Side-chain replacements in a minibinder against a DUF192 protein

The target is a DUF192 domain-containing protein from Gemmatimonadota.

Target sequence: MKLVTVTNRARGAQLGHRVEVADGFWTRLRGLLGRKGLDTGGGLLLTPCRGVHMMGMRFALDVLLLDGGRRVVGMYRDLAPGKRTRLHGEARHALELPAGTIERTGTREGDELTW

The site combines a helical patch (Phe25, Trp26, Arg28, Leu29, Arg30) with loops carrying Leu33, Gly51 to His53, Met55 and Arg84 to Leu87. The binder has 72 residues.

Starting binder sequence: DDEEDEVPASEETYQKIKKAYEEDKKNVEVEFNGKEYYVKAVRKLGDGIYAVRLSDGNYATVTKDKVLLNFV

Structure prediction before any mutation:
């Protein structure tokens, strides 16, 4: 499993350092299903992706939708099991993080992320 | 968004997809949101949850209650 560190360049804050990359067709559709939570520093980067759902999930997530320049174009705090985002036409990636990460890092729309 | 790619599943569509998974059938025809697709591959993600690869690069997550078209 490929791991990356995702940093919010605008805030100088690390979003996760053990973020898994799901870039295969089925790995994206499976996402985090079957897991009971994310470890500290964990996350899932889904690419390509324009929107995510939480069907069958056991825990809530913070979700960021990112455009091709890796800028935040959608934010979902504490997205609960059974819920979903909208489809964001500009999005190229989604980043799933432990709930509370957006607030802790001060992440805002338009922020540029790096990984 | 009022034109979201989330539609109510039909029992018929759900059973078609479940059967396609169970029998390893290919190219089963389904309709979502007024458009026809062929199911190219099916995986079971969990109890009552199937993921499908559709024709033309589309994909969906299917439950008894809803179809989430092109969500991940």
């Amino acid at each position: 499993m490929k791991l990356v560190t995702v940093t919010n360049r605008a805030r100088g804050a690390q979003l996760g350092h053990r973020v898994e990359v799901a870039d295969g067709f089925w790995t994206r559709l499976r996402g985090l299903l079957g897991r009971k939570g994310l470890d500290t520093g964990g996350g899932l980067l889904l690419t390509p992706c324009r929107g995510v759902h939480m069907m069958g999930m056991r825990f809530a997530l913070d979700v960021l939708l990112l455009d091709g320049g890796r800028r935040v174009v959608g934010m979902y705090r504490d997205l609960a099991p059974g819920k979903r985002t909208r489809l964001h036409g500009e999005a190229r990636h989604a980043l799933e993080l432990p709930a509370g990460t957006i607030e802790r890092t001060g992440t805002r729309e338009g922020d540029e992320l790096t990984w | 968004d009022d034109e979201e790619d989330e539609v109510p599943a039909s029992e018929e569509t759900y059973q078609k997809i479940k059967k396609a998974y169970e029998e390893d059938k290919k190219n089963v025809e389904v309709e979502f949101n007024g458009k026809e697709y062929y199911v190219k591959a099916v995986r079971k993600l969990g109890d009552g949850i199937y993921a499908v690869r559709l024709s033309d690069g589309n994909y969906a997550t299917v439950t008894k209650d809803k179809v989430l078209l092109n969500f991940v």

All structures and binding changes described here come from prediction, not measurement. Each candidate carries replacements in the template, the best binder so far, which is initially the starting design.

Candidate 1. E4P, E6R and L68N alter the binder's Glu4, which has no steady contact, Glu6, salt-bridged to target Arg84, and Leu68, which rests on target His53 and Met55. This binder is predicted to bind far more weakly than the template. No reliable pose emerges. Placing arginine opposite arginine and removing a hydrophobic contact are both plausible causes.

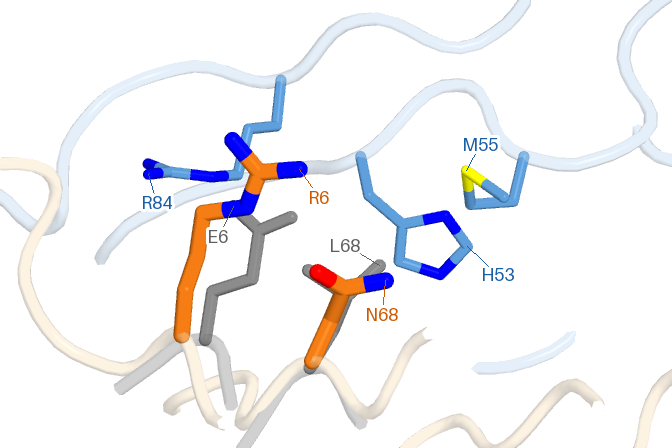
L68N and E6R, laid onto the earlier pose near target His53, Met55 and Arg84, with old side chains gray, new ones orange and target residues blue. These views use one predicted model apiece and draw its polar contacts as dashes; the description keeps to bonds found in a majority of the models.

Candidate 2. E4I and A41I replace the binder's noncontacting Glu4 and its Ala41, which lies against target Trp26. Relative to the template, the modelled interaction is weaker. Ile41 still meets Trp26 and Ile4 finds no partner, while binder Lys66 leaves target Met55. The branched side chain may crowd the tryptophan, but its effect is not isolated.

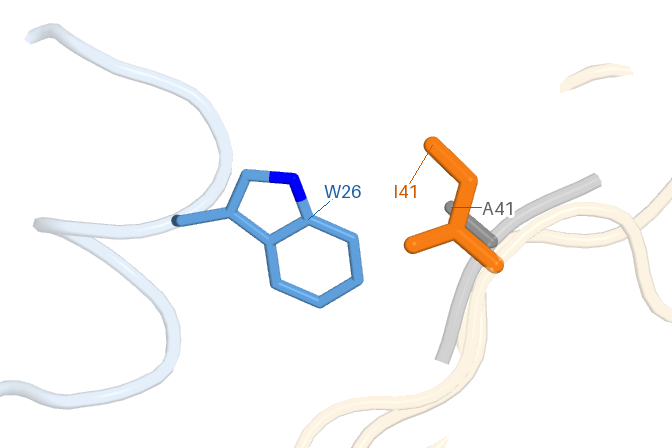
A41I beside target Trp26.

Candidate 3. A41G, R53P and L68M change binder residues touching target Trp26 (Ala41), Phe25 and Trp26 (Arg53), and His53 and Met55 (Leu68). The variant is expected to bind much less tightly. Its placement is uncertain, perhaps because glycine and proline both destabilize the strands facing the target helix.

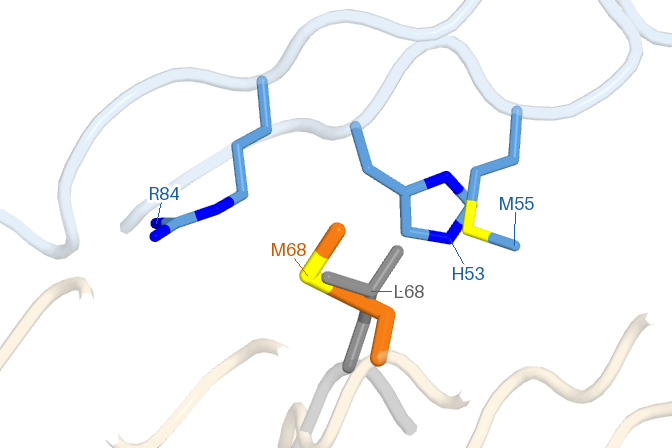
L68M with target His53, Met55 and Arg84.

Candidate 4. D5Y, D24N and A51G replace the binder's Asp5, against target Leu87, the noncontacting Asp24, and Ala51, against target Trp26 and Leu29. The prediction is that this variant binds better, and it becomes the template. Tyr5 keeps the Leu87 contact, Asn24 makes none, and Gly51 only grazes the helix. Binder Val72 gains a backbone hydrogen bond to target Arg50, while binder Thr61 shifts from target His53 to Met55. An aromatic ring may suit leucine better than a carboxylate does, though no single replacement can be credited.

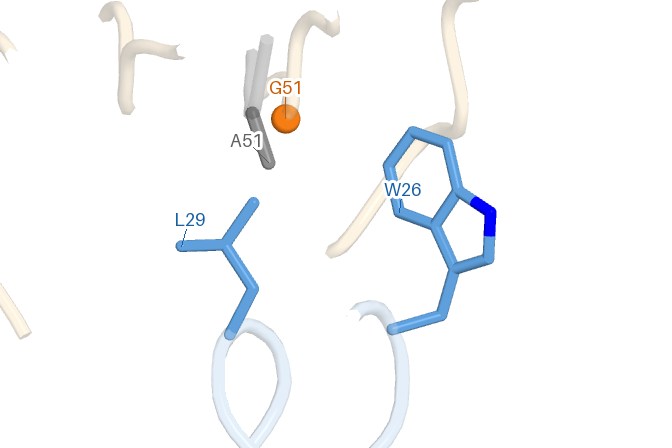
A51G beside target Trp26 and Leu29.

Candidate 5. D2G, R53I and F71M alter the binder's Asp2, which bonds to target Arg84 and the Leu87 backbone, Arg53, on target Phe25 and Trp26, and Phe71, nestled among target Gly51, Val52, His53, Arg84 and Leu87. Computed binding is far weaker than the template's. Ile53 retains its partners, but Gly2 merely brushes Leu87 and Met71 has no steady contact. Loosening both ends of the chain probably contributes.

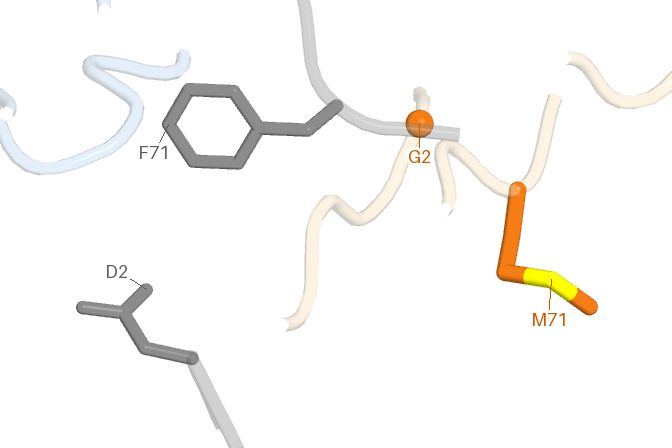
F71M and D2G, with the old binder laid onto the new pose and no target residue near enough to draw.

Candidate 6. N58R and Y59P change neighbors on the binder's fifth strand, where Asn58 has no steady contact and Tyr59 touches target Phe25. Together they make the predicted interaction stronger, and both enter the template. Pro59 meets target Phe25 and Leu29, Arg58 skims Phe25, and binder Thr61 regains its hydrogen bond to target His53. The compact nonpolar ring may fit the helix better than tyrosine.

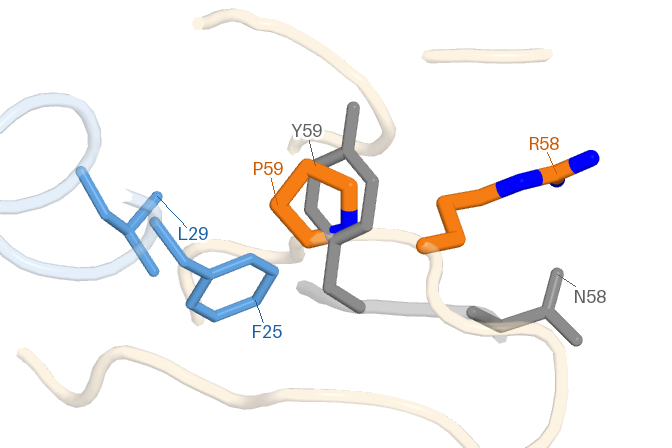
Y59P and N58R with target Phe25 and Leu29.

Candidate 7. F71Y adds a hydroxyl to the binder ring lying between the target's His53 and Arg84 loops. The variant is modelled to bind about as tightly as the template, which is retained. Tyr71 preserves the packing and hydrogen-bonds to target Arg84 and the Thr85 backbone. These bonds may only repay the cost of taking the hydroxyl out of water.

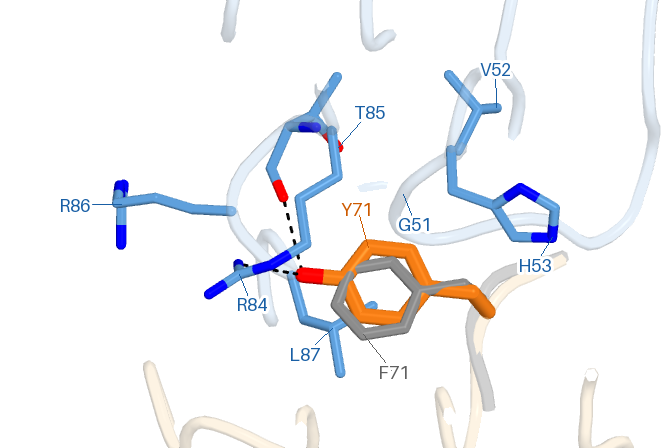
F71Y among target Gly51 to His53 and Arg84 to Leu87.

Candidate 8. D1F and I49T replace marginal binder contacts, Asp1 near target Arg86 and Ile49 near target Met55 and Gly56. This variant is expected to bind worse. Phe1 grazes target Gly89, Thr49 has no steady partner, and binder Asp2 loses its bonds to target Arg84 and Leu87. A disturbed N-terminus or a less hydrophobic position 49 could be responsible.

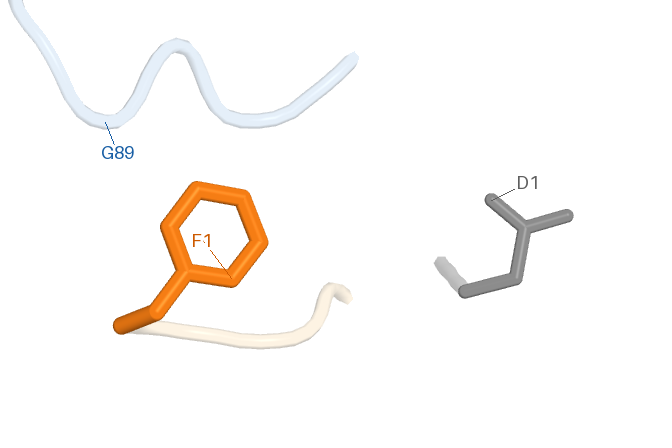
D1F near target Gly89, with the old binder laid onto the new pose.

Candidate 9. D2W, T63Y and V72L alter the binder's Asp2, paired with target Arg84 and Arg86, Thr63, at the edge of target Met55, and Val72, which touches target Arg28 and Leu29 and bonds to Gly51 backbone to backbone. Predicted binding is far weaker than the template's. Trp2 lies on Leu87 without salt bridges, and Leu72 moves to target Arg50, losing the Gly51 bond. Tyr63 gains packing and a hydrogen bond at Met55, apparently too little to offset the losses.

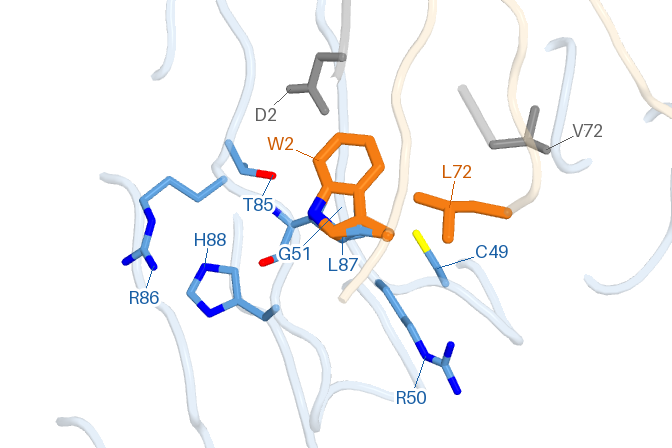
D2W and V72L near target Cys49 to Gly51 and Thr85 to His88, with the old binder laid onto the new pose.

Candidate 10. D2E, I49F and V52T lengthen the binder's salt-bridging Asp2 and replace Ile49 and Val52, which lightly touch the target's Met55 loop and helix, respectively. Relative to the template, the computed interaction is much weaker. The pose shifts, Glu2 and Phe49 lack steady contacts, and binder Leu45 leaves target Leu29 and Leu33. Thr52 only skims target Phe25. Retaining the acidic charge seems insufficient when the binder sits differently.

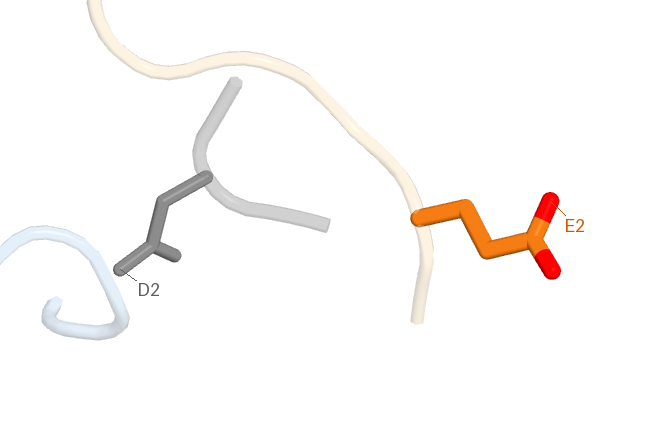
D2E, with the old binder laid onto the new pose and no target residue near enough to draw.

Candidate 11. D1F and L69N replace the binder's Asp1 and Leu69, which graze target Arg86 and Leu87, respectively. The variant is predicted to bind far less tightly. Neither new residue holds a contact, and binder Asp2 and Glu6 lose some hold on the target's Arg84 loop. As in candidate 8, Phe1 may unsettle the acidic N-terminus, although Asn69 could also weaken its own strand.

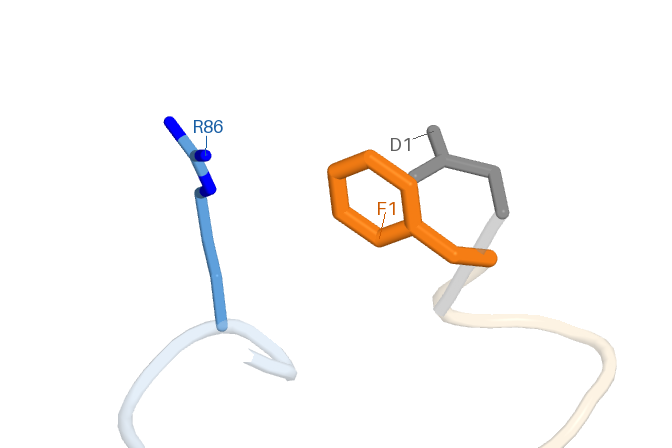
D1F near target Arg86.

Candidate 12. L45F enlarges a binder side chain resting on target Leu29, Arg30 and Leu33. In the model this variant binds about the same, so the template stands. Phe45 keeps those partners and also reaches target Trp26, suggesting that the patch accepts extra bulk without rewarding it.

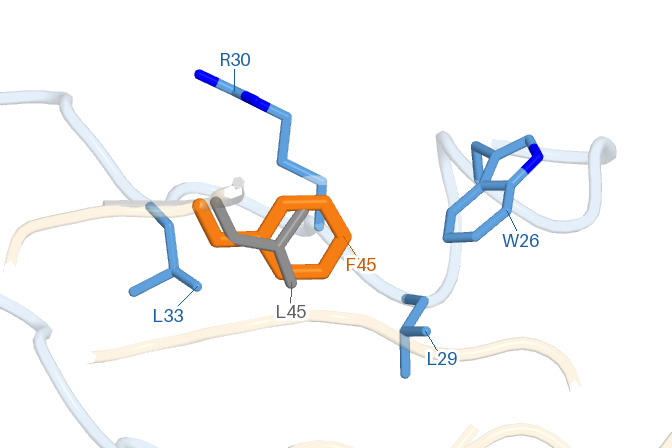
L45F with target Trp26, Leu29, Arg30 and Leu33.

Candidate 13. R58N and P59G replace the binder's Arg58, bordering target Phe25, and Pro59, against target Phe25 and Leu29. This binder is expected to bind far more weakly than the template. Both new residues only brush Phe25. Since earlier templates also carry Asn58, the likelier cause is glycine, which adds flexibility and leaves no side chain to cover the helix.

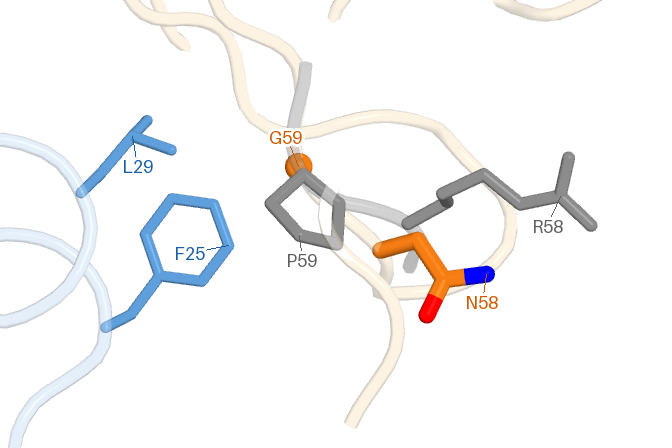
P59G and R58N with target Phe25 and Leu29.

Candidate 14. P59I, T61S and L68Q alter the binder's Pro59, on the target helix, and Thr61 and Leu68, both against target His53. They make the predicted interaction far weaker. No dependable pose is found. Reduced nonpolar surface around His53 may contribute, and every candidate replacing Leu68 has now lost its pose, though always alongside other changes.

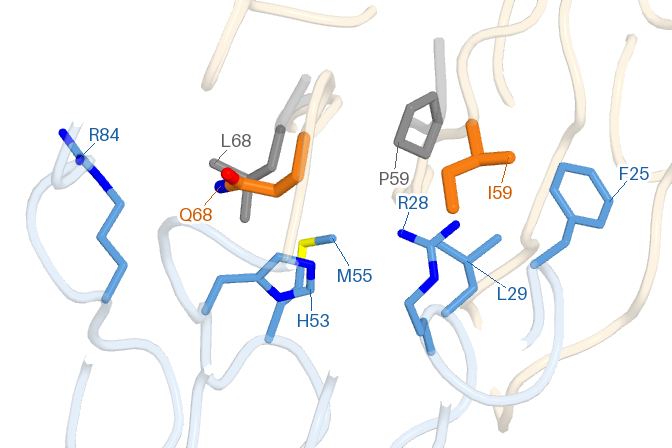
L68Q and P59I with target Phe25, Arg28, Leu29, His53, Met55 and Arg84.

Candidate 15. E6D shortens the first-strand binder residue that forms a salt bridge with target Arg84. The variant is computed to bind more tightly and becomes the template. Asp6 keeps the same packing and salt bridge, so the contacts do not explain the gain. A shorter side chain may lose less freedom on binding.

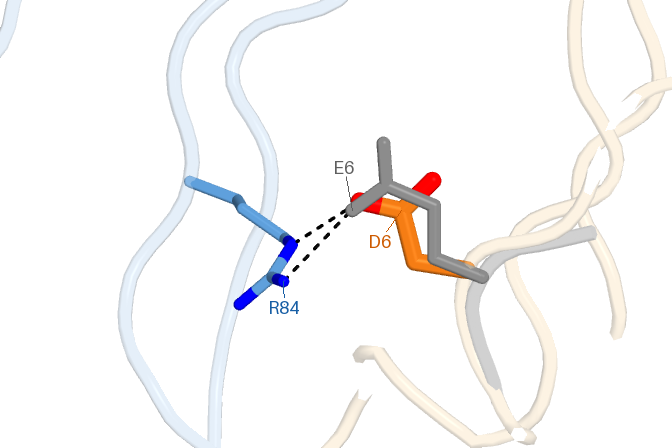
E6D beside target Arg84.

Candidate 16. D2N neutralizes the binder's Asp2, which pairs with target Arg84, touches Arg86 and bonds to the Leu87 backbone. Predicted binding is about the same, and the template is kept. Asn2 only grazes Arg86. The aspartate's bonds therefore appear dispensable here, and their loss alone may not explain candidates 5 and 8 to 11.

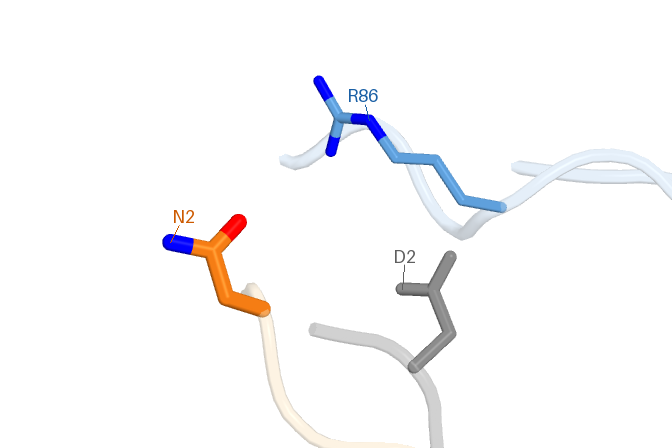
D2N near target Arg86, with the old binder laid onto the new pose.

Candidate 17. R43K, V52Y and F71Y change the binder's Arg43, on target Trp26, Val52, bordering the target helix, and Phe71, between the target loops. This binder is modelled to bind more weakly than the template. Lys43 keeps Trp26 but sits near the like charge of target Arg30, Tyr52 makes only glancing contact, and Tyr71 repeats its earlier hydrogen bonds. Because F71Y alone is neutral in candidate 7, the other replacements are the likelier causes.

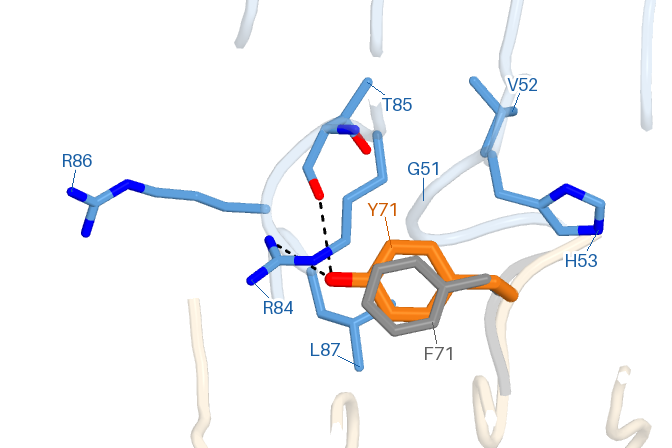
F71Y among target Gly51 to His53 and Arg84 to Leu87.

Candidate 18. R43Q and F71G replace the binder's Arg43, against target Trp26, and remove the Phe71 ring from between the target loops. Relative to the template, the predicted interaction is weaker. Gln43 retains Trp26 and hydrogen-bonds to target Arg30, but Gly71 scarcely reaches target Gly51, His53 and Leu87. The lost aromatic packing probably outweighs the new bond.

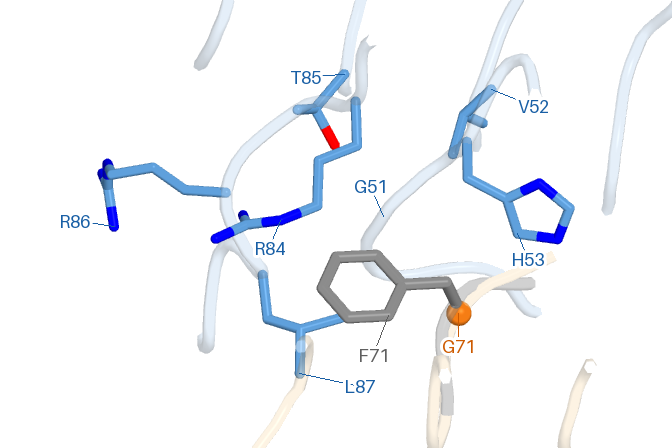
F71G among target Gly51 to His53 and Arg84 to Leu87.

The best design is candidate 15, which carries D5Y, E6D, D24N, A51G, N58R and Y59P. It has a confidently modelled interface and is predicted to bind far better than the starting design.

Final binder sequence: DDEEYDVPASEETYQKIKKAYEENKKNVEVEFNGKEYYVKAVRKLGDGIYGVRLSDGRPATVTKDKVLLNFV

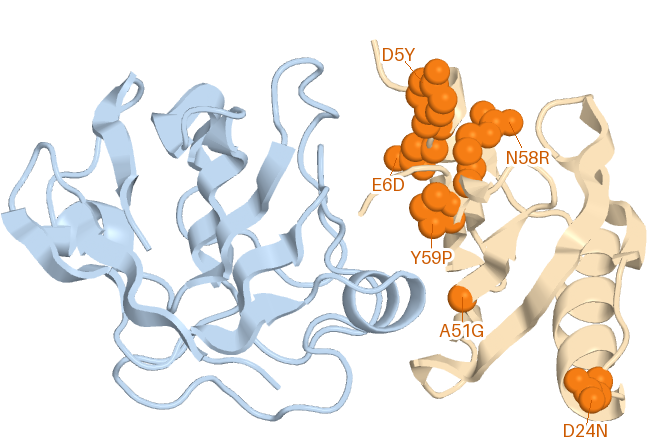
The final complex, with the target pale blue, the binder pale orange and side chains differing from the start as orange spheres.

Against the target helix, the predictions favor nonpolar cover from binder Ala41, Pro59 and leucine or phenylalanine at 45, with Arg43 and Arg53 lying on the aromatic rings. Around target Gly51 to Met55, they favor binder Thr61, Leu68, an aromatic residue at 71 and the backbone bond from Val72. The target's basic Arg84 loop is best met by a short acid at binder position 6, with Tyr5 against target Leu87, while position 2 accepts aspartate or asparagine.

The predictions disfavor combinations that put positive charge near the target's arginines, phenylalanine at binder position 1 or glycine at 59 or 71, or that replace Leu68, although none of these changes is tested alone. Extra hydrogen bonds or bulk do not by themselves improve predicted binding.